Side-chain replacements in an antibody Fv modelled against cytidine deaminase

Target, cytidine deaminase from the Terrabacteria group: MKEKLTSLIKNSYAPYSNVHFACIVETKSGNFYSGVNVENASYGATICAERNAINSAICAGEREFSALYLMTDLDSIAYPCNLCKQTMLEFFDDKVLFNIMNTKGDMEVLSFKEVMTKIFSKGDLM

Starting Fv, numbered sequentially along each chain: VH: QVQLVQSGAEVKKPGASVKVSCKGSGYTSTVEMTHWVRQAPGQRLEWIGEILLQIGEIKYNQKFKGRVTLTVDISASTAYMELSSLRSEDTAVYYCARVYVIDDKLNMIWGQGTLVTVSS VL: DVVMTQSPLSLPVTPGEPASISCRSSQSLLNFSGISFLNWYLQKPGQSPQLLIYGVRNRFSGVPDRFSGSGSGTDFTLKISRVEAEDVGVYYCMQLTESPSTFGQGTKVEIK

Here is the predicted structure of the unmutated complex.
Amino acid sequence: MKEKLTSLIKNSYAPYSNVHFACIVETKSGNFYSGVNVENASYGATICAERNAINSAICAGEREFSALYLMTDLDSIAYPCNLCKQTMLEFFDDKVLFNIMNTKGDMEVLSFKEVMTKIFSKGDLM
Amino acid sequence: QVQLVQSGAEVKKPGASVKVSCKGSGYTSTVEMTHWVRQAPGQRLEWIGEILLQIGEIKYNQKFKGRVTLTVDISASTAYMELSSLRSEDTAVYYCARVYVIDDKLNMIWGQGTLVTVSS
Amino acid sequence: DVVMTQSPLSLPVTPGEPASISCRSSQSLLNFSGISFLNWYLQKPGQSPQLLIYGVRNRFSGVPDRFSGSGSGTDFTLKISRVEAEDVGVYYCMQLTESPSTFGQGTKVEIK
């Protein structure tokens, strides 16, 4: 999974922040769907990697998820933002496992409930 | 040569309008945001608004609501800022700055500035 | 509006020595996606501003590596590791996270 994310993150479009994310979601049917962050000149139109990955699964007819894998090129672990959490609330149950990592070797494994308690840290995305 | 060139200095009376142009050249991009910023003598920079050239989407600083109009001529790569009902406190150097992306890299250029003087 | 406060407002420097400029915002600059849009500009005497740092820590193309940006949340710093004579001018921080975008007061850097 780390090799796939390391390759995928290179496709991130983040000229405005230079902060890159890659995400892979695993569905209960055993399929995998990918996403990267895609920034916009109007910053509010930016779509995060997690939402792109989830939307790709939905476009393929999936509705049920088992795992999410998230990688960033920041020096610290970066947790999903509130918009991504709101998207996850529509589709995820409490059995979904989160594998959150960076390109520097840091990694955490969290339940969905644990992710929902994390505050979006100011320093984690610098 | 990549350039952002503004129209020349203007002297106006209170109550008049001014329209400053901002023309880009020497680069090609499909997504270009133009910011307008002013600087009164001895003061900090002040953001006026922004316009996305290709679709004309605008945000205004509410301080200037009703007095500022931003427009574009996309074929000429030119943005315009019109400020109406001028007052003496509108005396400033007006800058345009353009943000665009080439090869997934951020680029930014500033115009040379346009002095607008408002005096009776 | 988000208020940006710079410190110091005047910074006399000796060439070859380090310099540091602080910028504090009245509220967090993290947007909905967790990204902070905080830029640093240099306005040399008689010139338009020029971009130095974008997105807190990213050096703009052609900017020497003696310039670095750091910070998070409400507190941000521009550092010059070894000041050169060409670095004189007024430095501004600017937040672009919240509309309207706002600038700090400026920090005048000059050779003493």

All structures and effects described here were predicted by a model, not measured, and may not reflect real binding.

Variant 1. Light-chain N31F replaced a CDR-L1 asparagine that only grazed target Y43. Predicted affinity rose, and this variant became the baseline. F31 packed against Y43, probably because its ring offered a broader nonpolar surface. The pose shifted: light-chain F32 left target G44 and reached C81, while light-chain S33 met target F21 and hydrogen-bonded to the Y79 backbone.

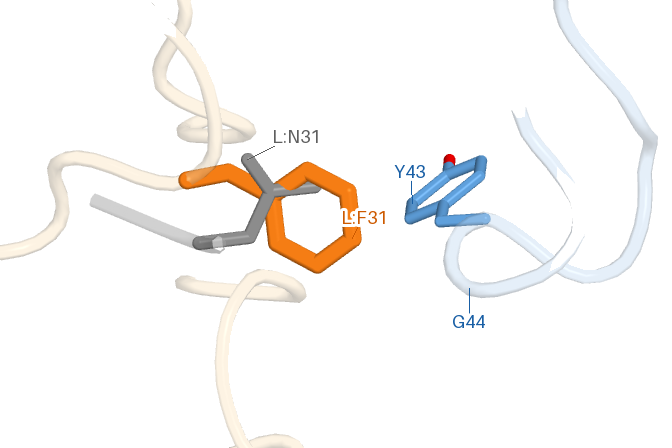
Light-chain N31F near target Y43 and G44, with the old side chain gray, the new one orange and target residues blue. Throughout, dashed lines are the polar contacts of just the one model drawn; the description keeps to bonds found in a majority of the models.

Variant 2. Heavy-chain V31I and M33L accompanied light-chain S33I. Both heavy-chain residues had brushed target A41, whereas S33 touched target F21 and hydrogen-bonded to the Y79 and C81 backbones. Predicted affinity fell sharply. I33 packed only against target A78, and light-chain I35 lost target F21. Removing the serine hydroxyl was a plausible cause, though not an isolated one.

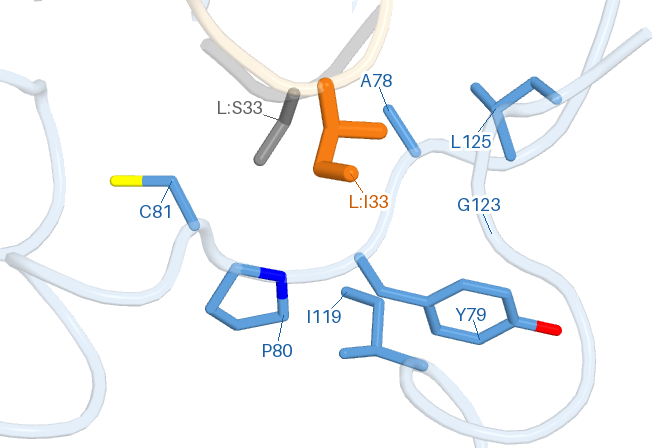
Light-chain S33I near target A78, Y79, P80 and C81.

Variant 3. Light-chain G34Y and N58Y replaced a glycine skirting target L74 and A78 and a CDR-L2 asparagine hydrogen-bonded to target N18 and the S17 backbone. The pair was computed to be unfavorable. Y34 packed against L74, and Y58 exchanged the original bonds for one to the N18 backbone. Light-chain S33 and I35 both lost their packing against target F21, which may have outweighed the added contacts.

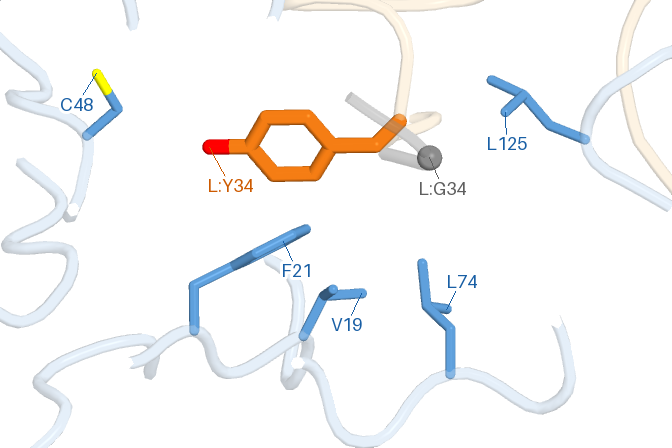
Light-chain G34Y near target V19, F21 and L74.

Variant 4. Light-chain I35L, F37Y and L96Y were combined. I35 had rested against target S17, V19 and F21, F37 against Y16, S17 and Y43, and L96 lightly against Y43. Predicted affinity fell. In a shifted pose, L35 lost F21 and both new tyrosines packed only against Y43, suggesting that even conservative changes could disturb the fit of CDR-L1.

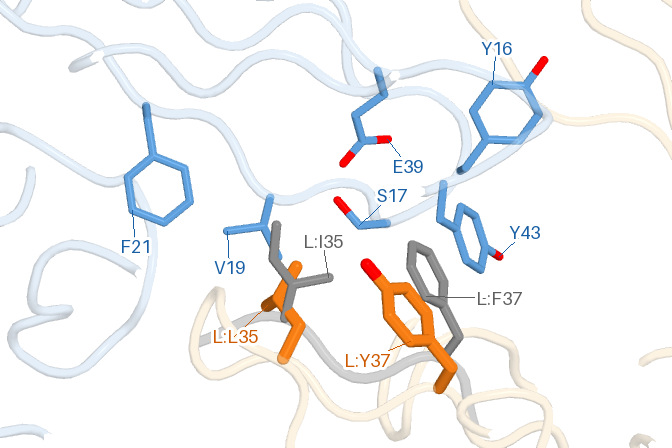
Light-chain I35L and F37Y near target Y16, S17, V19, F21 and Y43.

Variant 5. Light-chain F60Y altered a CDR-L2 residue without persistent target contact. Predicted affinity was essentially unchanged, and the baseline was kept. Y60 also stayed off the target, which probably explained the tolerance, although heavy-chain E57 gained a hydrogen bond to target S42.

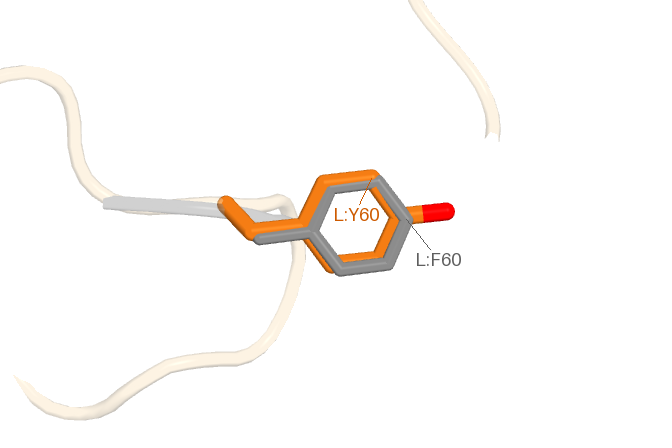
Light-chain F60Y, with no target residue near enough to draw.

Variant 6. Light-chain I35V and F37H changed the residues that together covered target Y16, S17, V19, F21 and Y43. The combination was computed to be strongly unfavorable. The Fv could not be placed reliably, perhaps because a shorter aliphatic group and a smaller, more polar ring supplied too little hydrophobic surface.

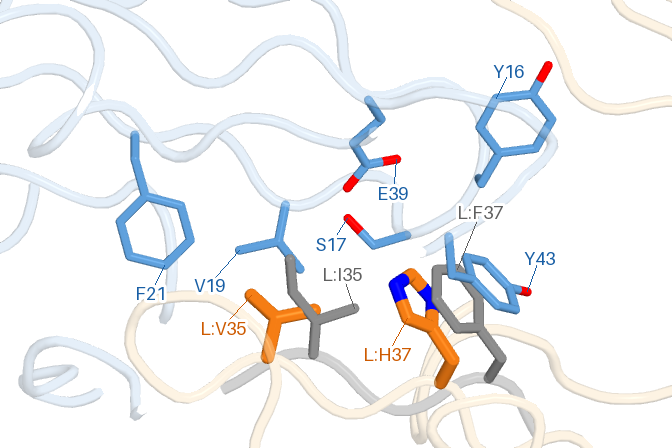
Light-chain I35V and F37H with target Y16, S17, V19, F21 and Y43.

Variant 7. Heavy-chain D104R reversed the charge of a CDR-H3 residue lying against target Y13. Predicted affinity fell. R104 still touched Y13, and heavy-chain E57 gained a hydrogen bond to target S42, so the contacts did not explain the decline.

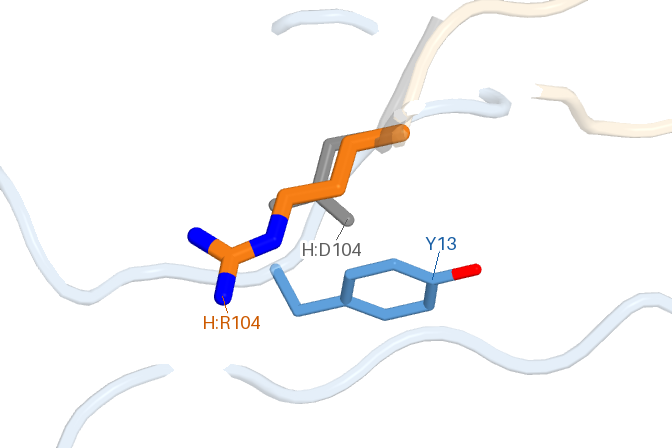
Heavy-chain D104R beside target Y13.

Variant 8. Light-chain I35N put an amide where isoleucine had contacted target S17, V19 and F21. Predicted affinity fell steeply, and no dependable binding mode emerged. The nonpolar V19 and F21 were presumably poor partners for a polar side chain.

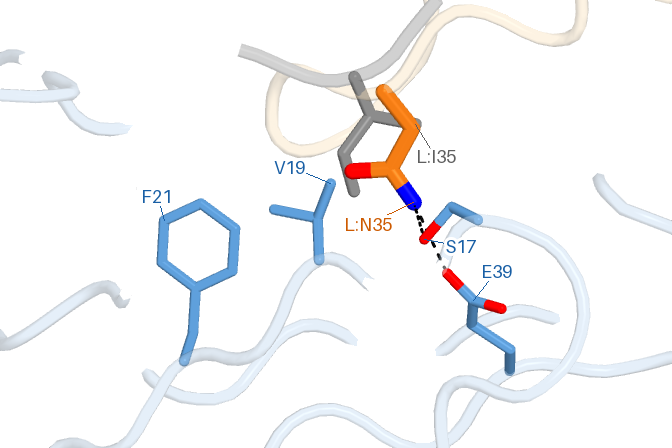
Light-chain I35N with target S17, V19, F21 and E39.

Variant 9. Light-chain F31N and F32R removed adjacent rings, the first touching target Y43 and the second T46, C81 and L83. This was computed to be highly unfavorable, leaving the pose uncertain. Lost aromatic packing and a charge beside a largely nonpolar patch could both have contributed.

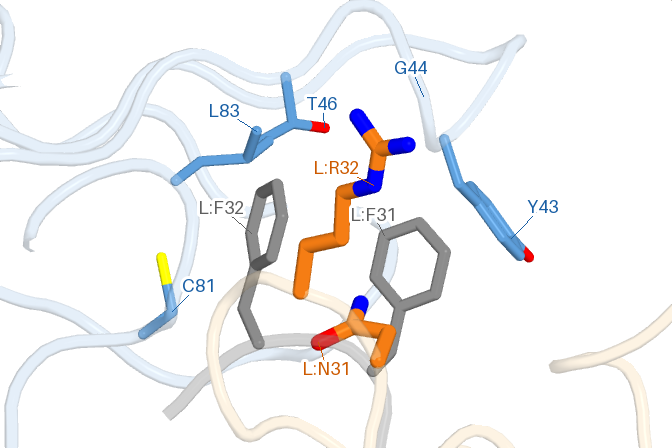
Light-chain F31N and F32R laid onto the baseline pose, with target Y43, T46, C81 and L83.

Variant 10. Heavy-chain M33K and T34D were made in CDR-H1, where M33 had grazed target A41 and S42 and T34 had no lasting contact. The pair was computed to be favorable and was carried into the baseline. K33 hydrogen-bonded to the A41 backbone, heavy-chain L52 gained packing against A41, and D34 remained out of contact. An amine donating to a backbone carbonyl could explain the gain, although neither replacement was tested alone.

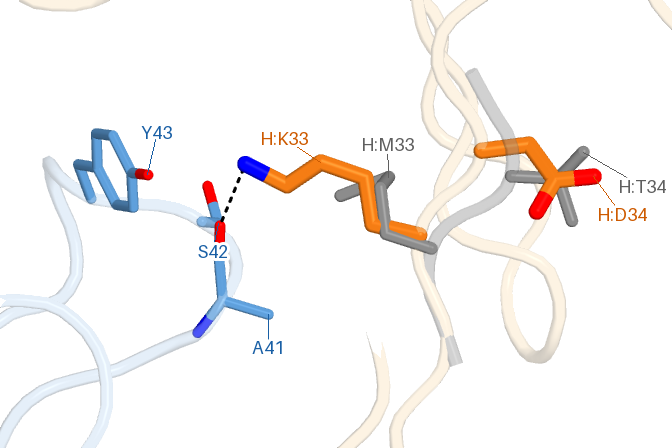
Heavy-chain M33K and T34D near target A41, S42 and Y43.

Variant 11. Heavy-chain M108E was combined with light-chain L29V and F32H. Of the original residues, only F32 consistently touched the target, at T46 in this baseline. Predicted affinity rose, and all three replacements were retained. H32 packed against target C81, while E108 and V29 stayed off the target. The smaller ring may have fitted better, but indirect effects of the other two on loop shape could not be excluded.

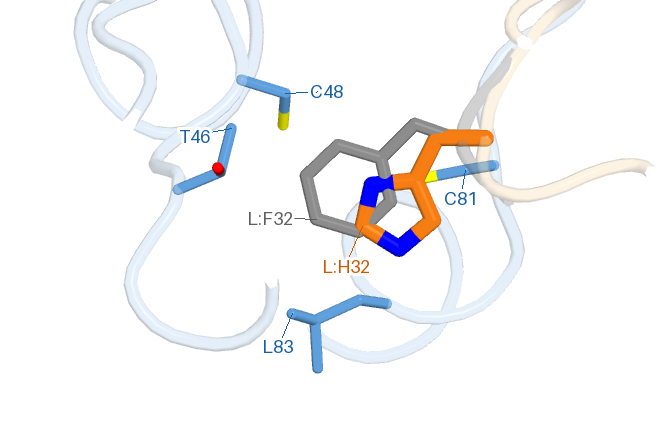
Light-chain F32H near target T46, C48, C81 and L83.

Variant 12. Light-chain F31N alone restored the starting asparagine in place of the ring against target Y43. Predicted affinity fell markedly, and the model found no reliable pose. This supported an anchoring role for F31, on which the baseline had apparently come to depend.

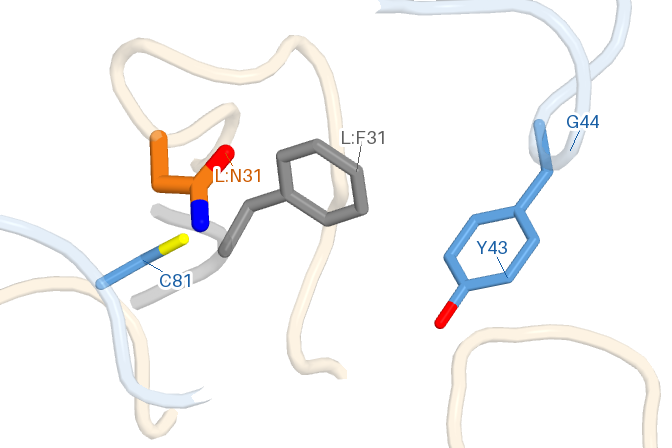
Light-chain F31N with target Y43, G44 and C81.

Variant 13. Heavy-chain V31M accompanied light-chain F37M and Y54I. F37 had packed against target Y16, S17 and Y43, while V31 and the framework residue Y54 made only glancing contacts, including with Y16. The set was computed to be strongly unfavorable. M31 packed against target A41, but M37 lost S17, and I54 merely brushed Y16. Losing one or both aromatic rings was a likely cause.

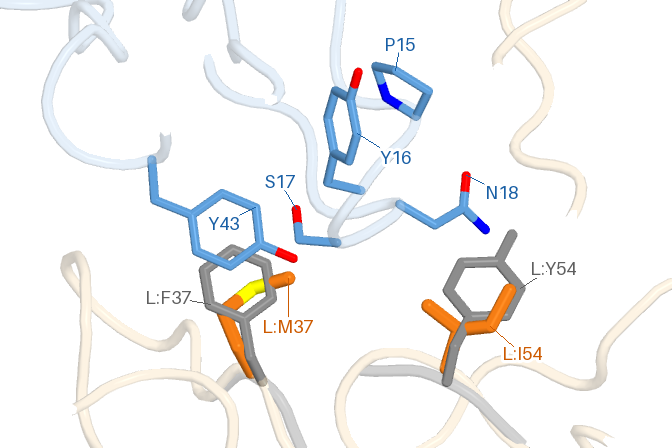
Light-chain F37M and Y54I near target P15, Y16, S17, N18 and Y43.

Variant 14. Light-chain S33Y and I35V changed two residues touching target F21, with S33 also bonded to the Y79 and C81 backbones. Predicted affinity fell. Y33 kept F21, reached target C48 and hydrogen-bonded to E50 and the A49 backbone, while V35 lost F21. The new interactions apparently did not compensate for the lost serine bonds and the shorter side chain at position 35.

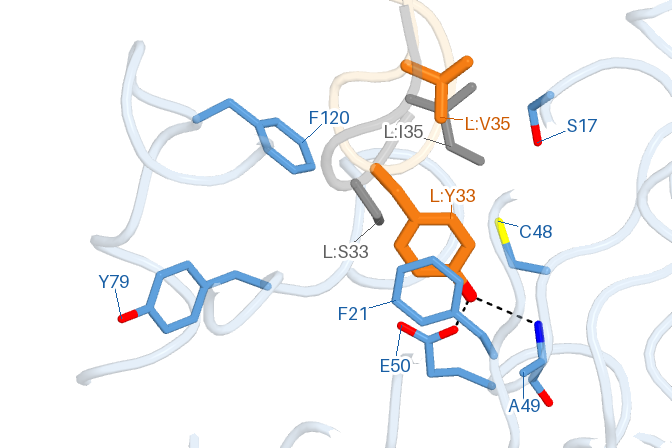
Light-chain S33Y and I35V near target F21, C48, A49, E50 and Y79.

Variant 15. Heavy-chain V101D replaced a CDR-H3 valine seated against target P15 and Y16. A large fall in predicted affinity followed. The pose moved, D101 only skimmed target Y13 and P15, and light-chain S33 lost target F21. A carboxylate was probably too costly to bury against these rings.

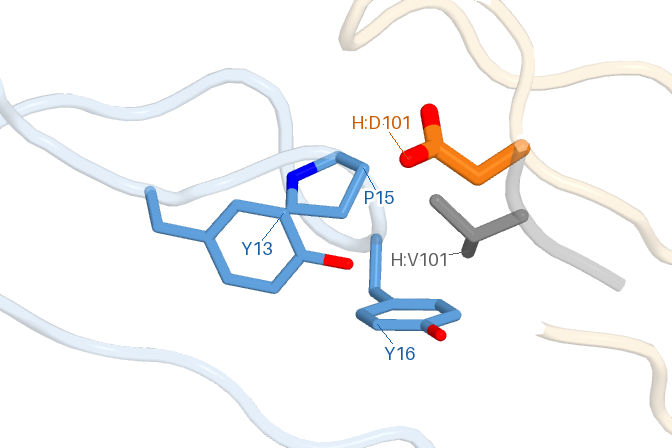
Heavy-chain V101D near target Y13, P15 and Y16.

Variant 16. Heavy-chain K33R and light-chain F31N replaced the lysine bonded to the target A41 backbone and the ring against Y43. Together they were computed to be very unfavorable. R33 kept the A41 bond and added packing and a hydrogen bond with Y43, but N31 made no stable contact. As the pose shifted, light-chain H32 lost target C81, and light-chain S33 lost target F21 and Y79. Given variant 12, F31N could account for the decline, leaving the arginine's own effect unresolved.

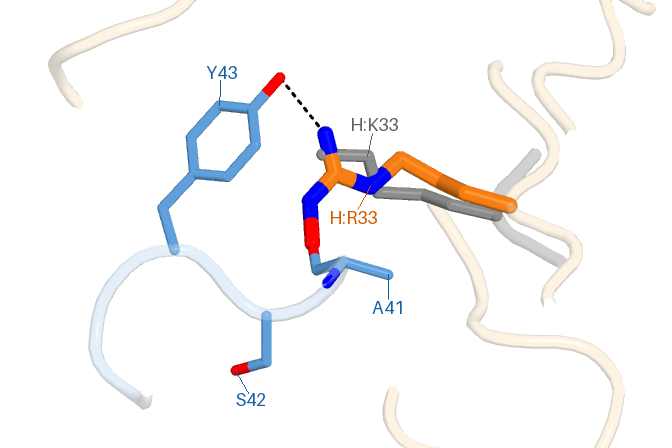
Heavy-chain K33R near target A41, S42 and Y43.

Variant 17. Light-chain F37T replaced the ring spanning target Y16, S17 and Y43. Predicted affinity fell sharply. T37 retained only Y43, and light-chain S33 lost its bond to the target C81 backbone. Threonine was probably too short to bridge the two tyrosines.

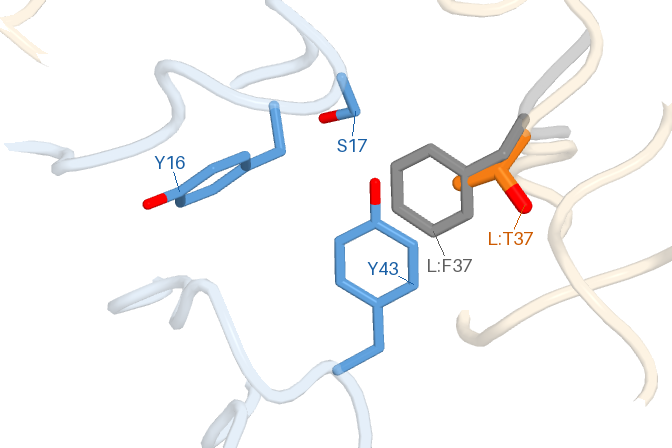
Light-chain F37T near target Y16, S17 and Y43.

Variant 11 was the best design overall, with a confidently modelled interface and predicted affinity far above that of the start. It carried heavy-chain M33K, T34D and M108E and light-chain L29V, N31F and F32H.

Final Fv: VH: QVQLVQSGAEVKKPGASVKVSCKGSGYTSTVEKDHWVRQAPGQRLEWIGEILLQIGEIKYNQKFKGRVTLTVDISASTAYMELSSLRSEDTAVYYCARVYVIDDKLNEIWGQGTLVTVSS VL: DVVMTQSPLSLPVTPGEPASISCRSSQSVLFHSGISFLNWYLQKPGQSPQLLIYGVRNRFSGVPDRFSGSGSGTDFTLKISRVEAEDVGVYYCMQLTESPSTFGQGTKVEIK

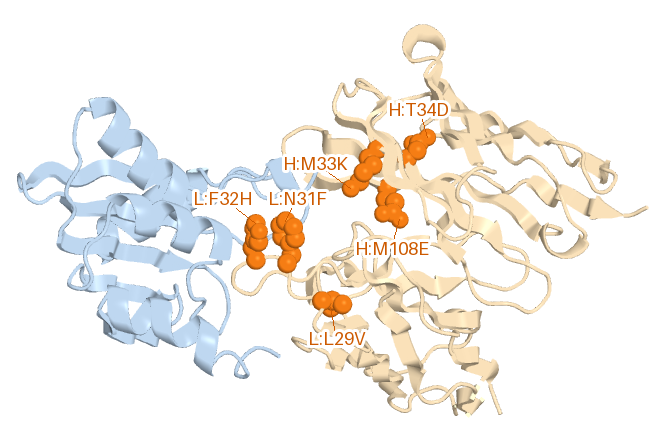
The final complex, with the target pale blue, the Fv pale orange and side chains differing from the start as orange spheres.

The predictions favored an interface carried largely by CDR-L1: phenylalanine at light-chain 31 against target Y43, isoleucine at light-chain 35 against target V19 and F21, and phenylalanine at light-chain 37 bridging target Y16 and Y43. On the heavy chain, they favored nonpolar V101 against target P15 and Y16, and aspartate over arginine at position 104. Less directly, combined replacements supported light-chain H32 beside target C81 and polar side chains that bonded to the target backbone: light-chain S33 to Y79 and C81, light-chain N58 to S17, and heavy-chain K33 to A41. The predictions argued against making the hydrophobic anchors smaller or more polar, and against bulky groups at light-chain 33, 34 or 58, even where these made new contacts.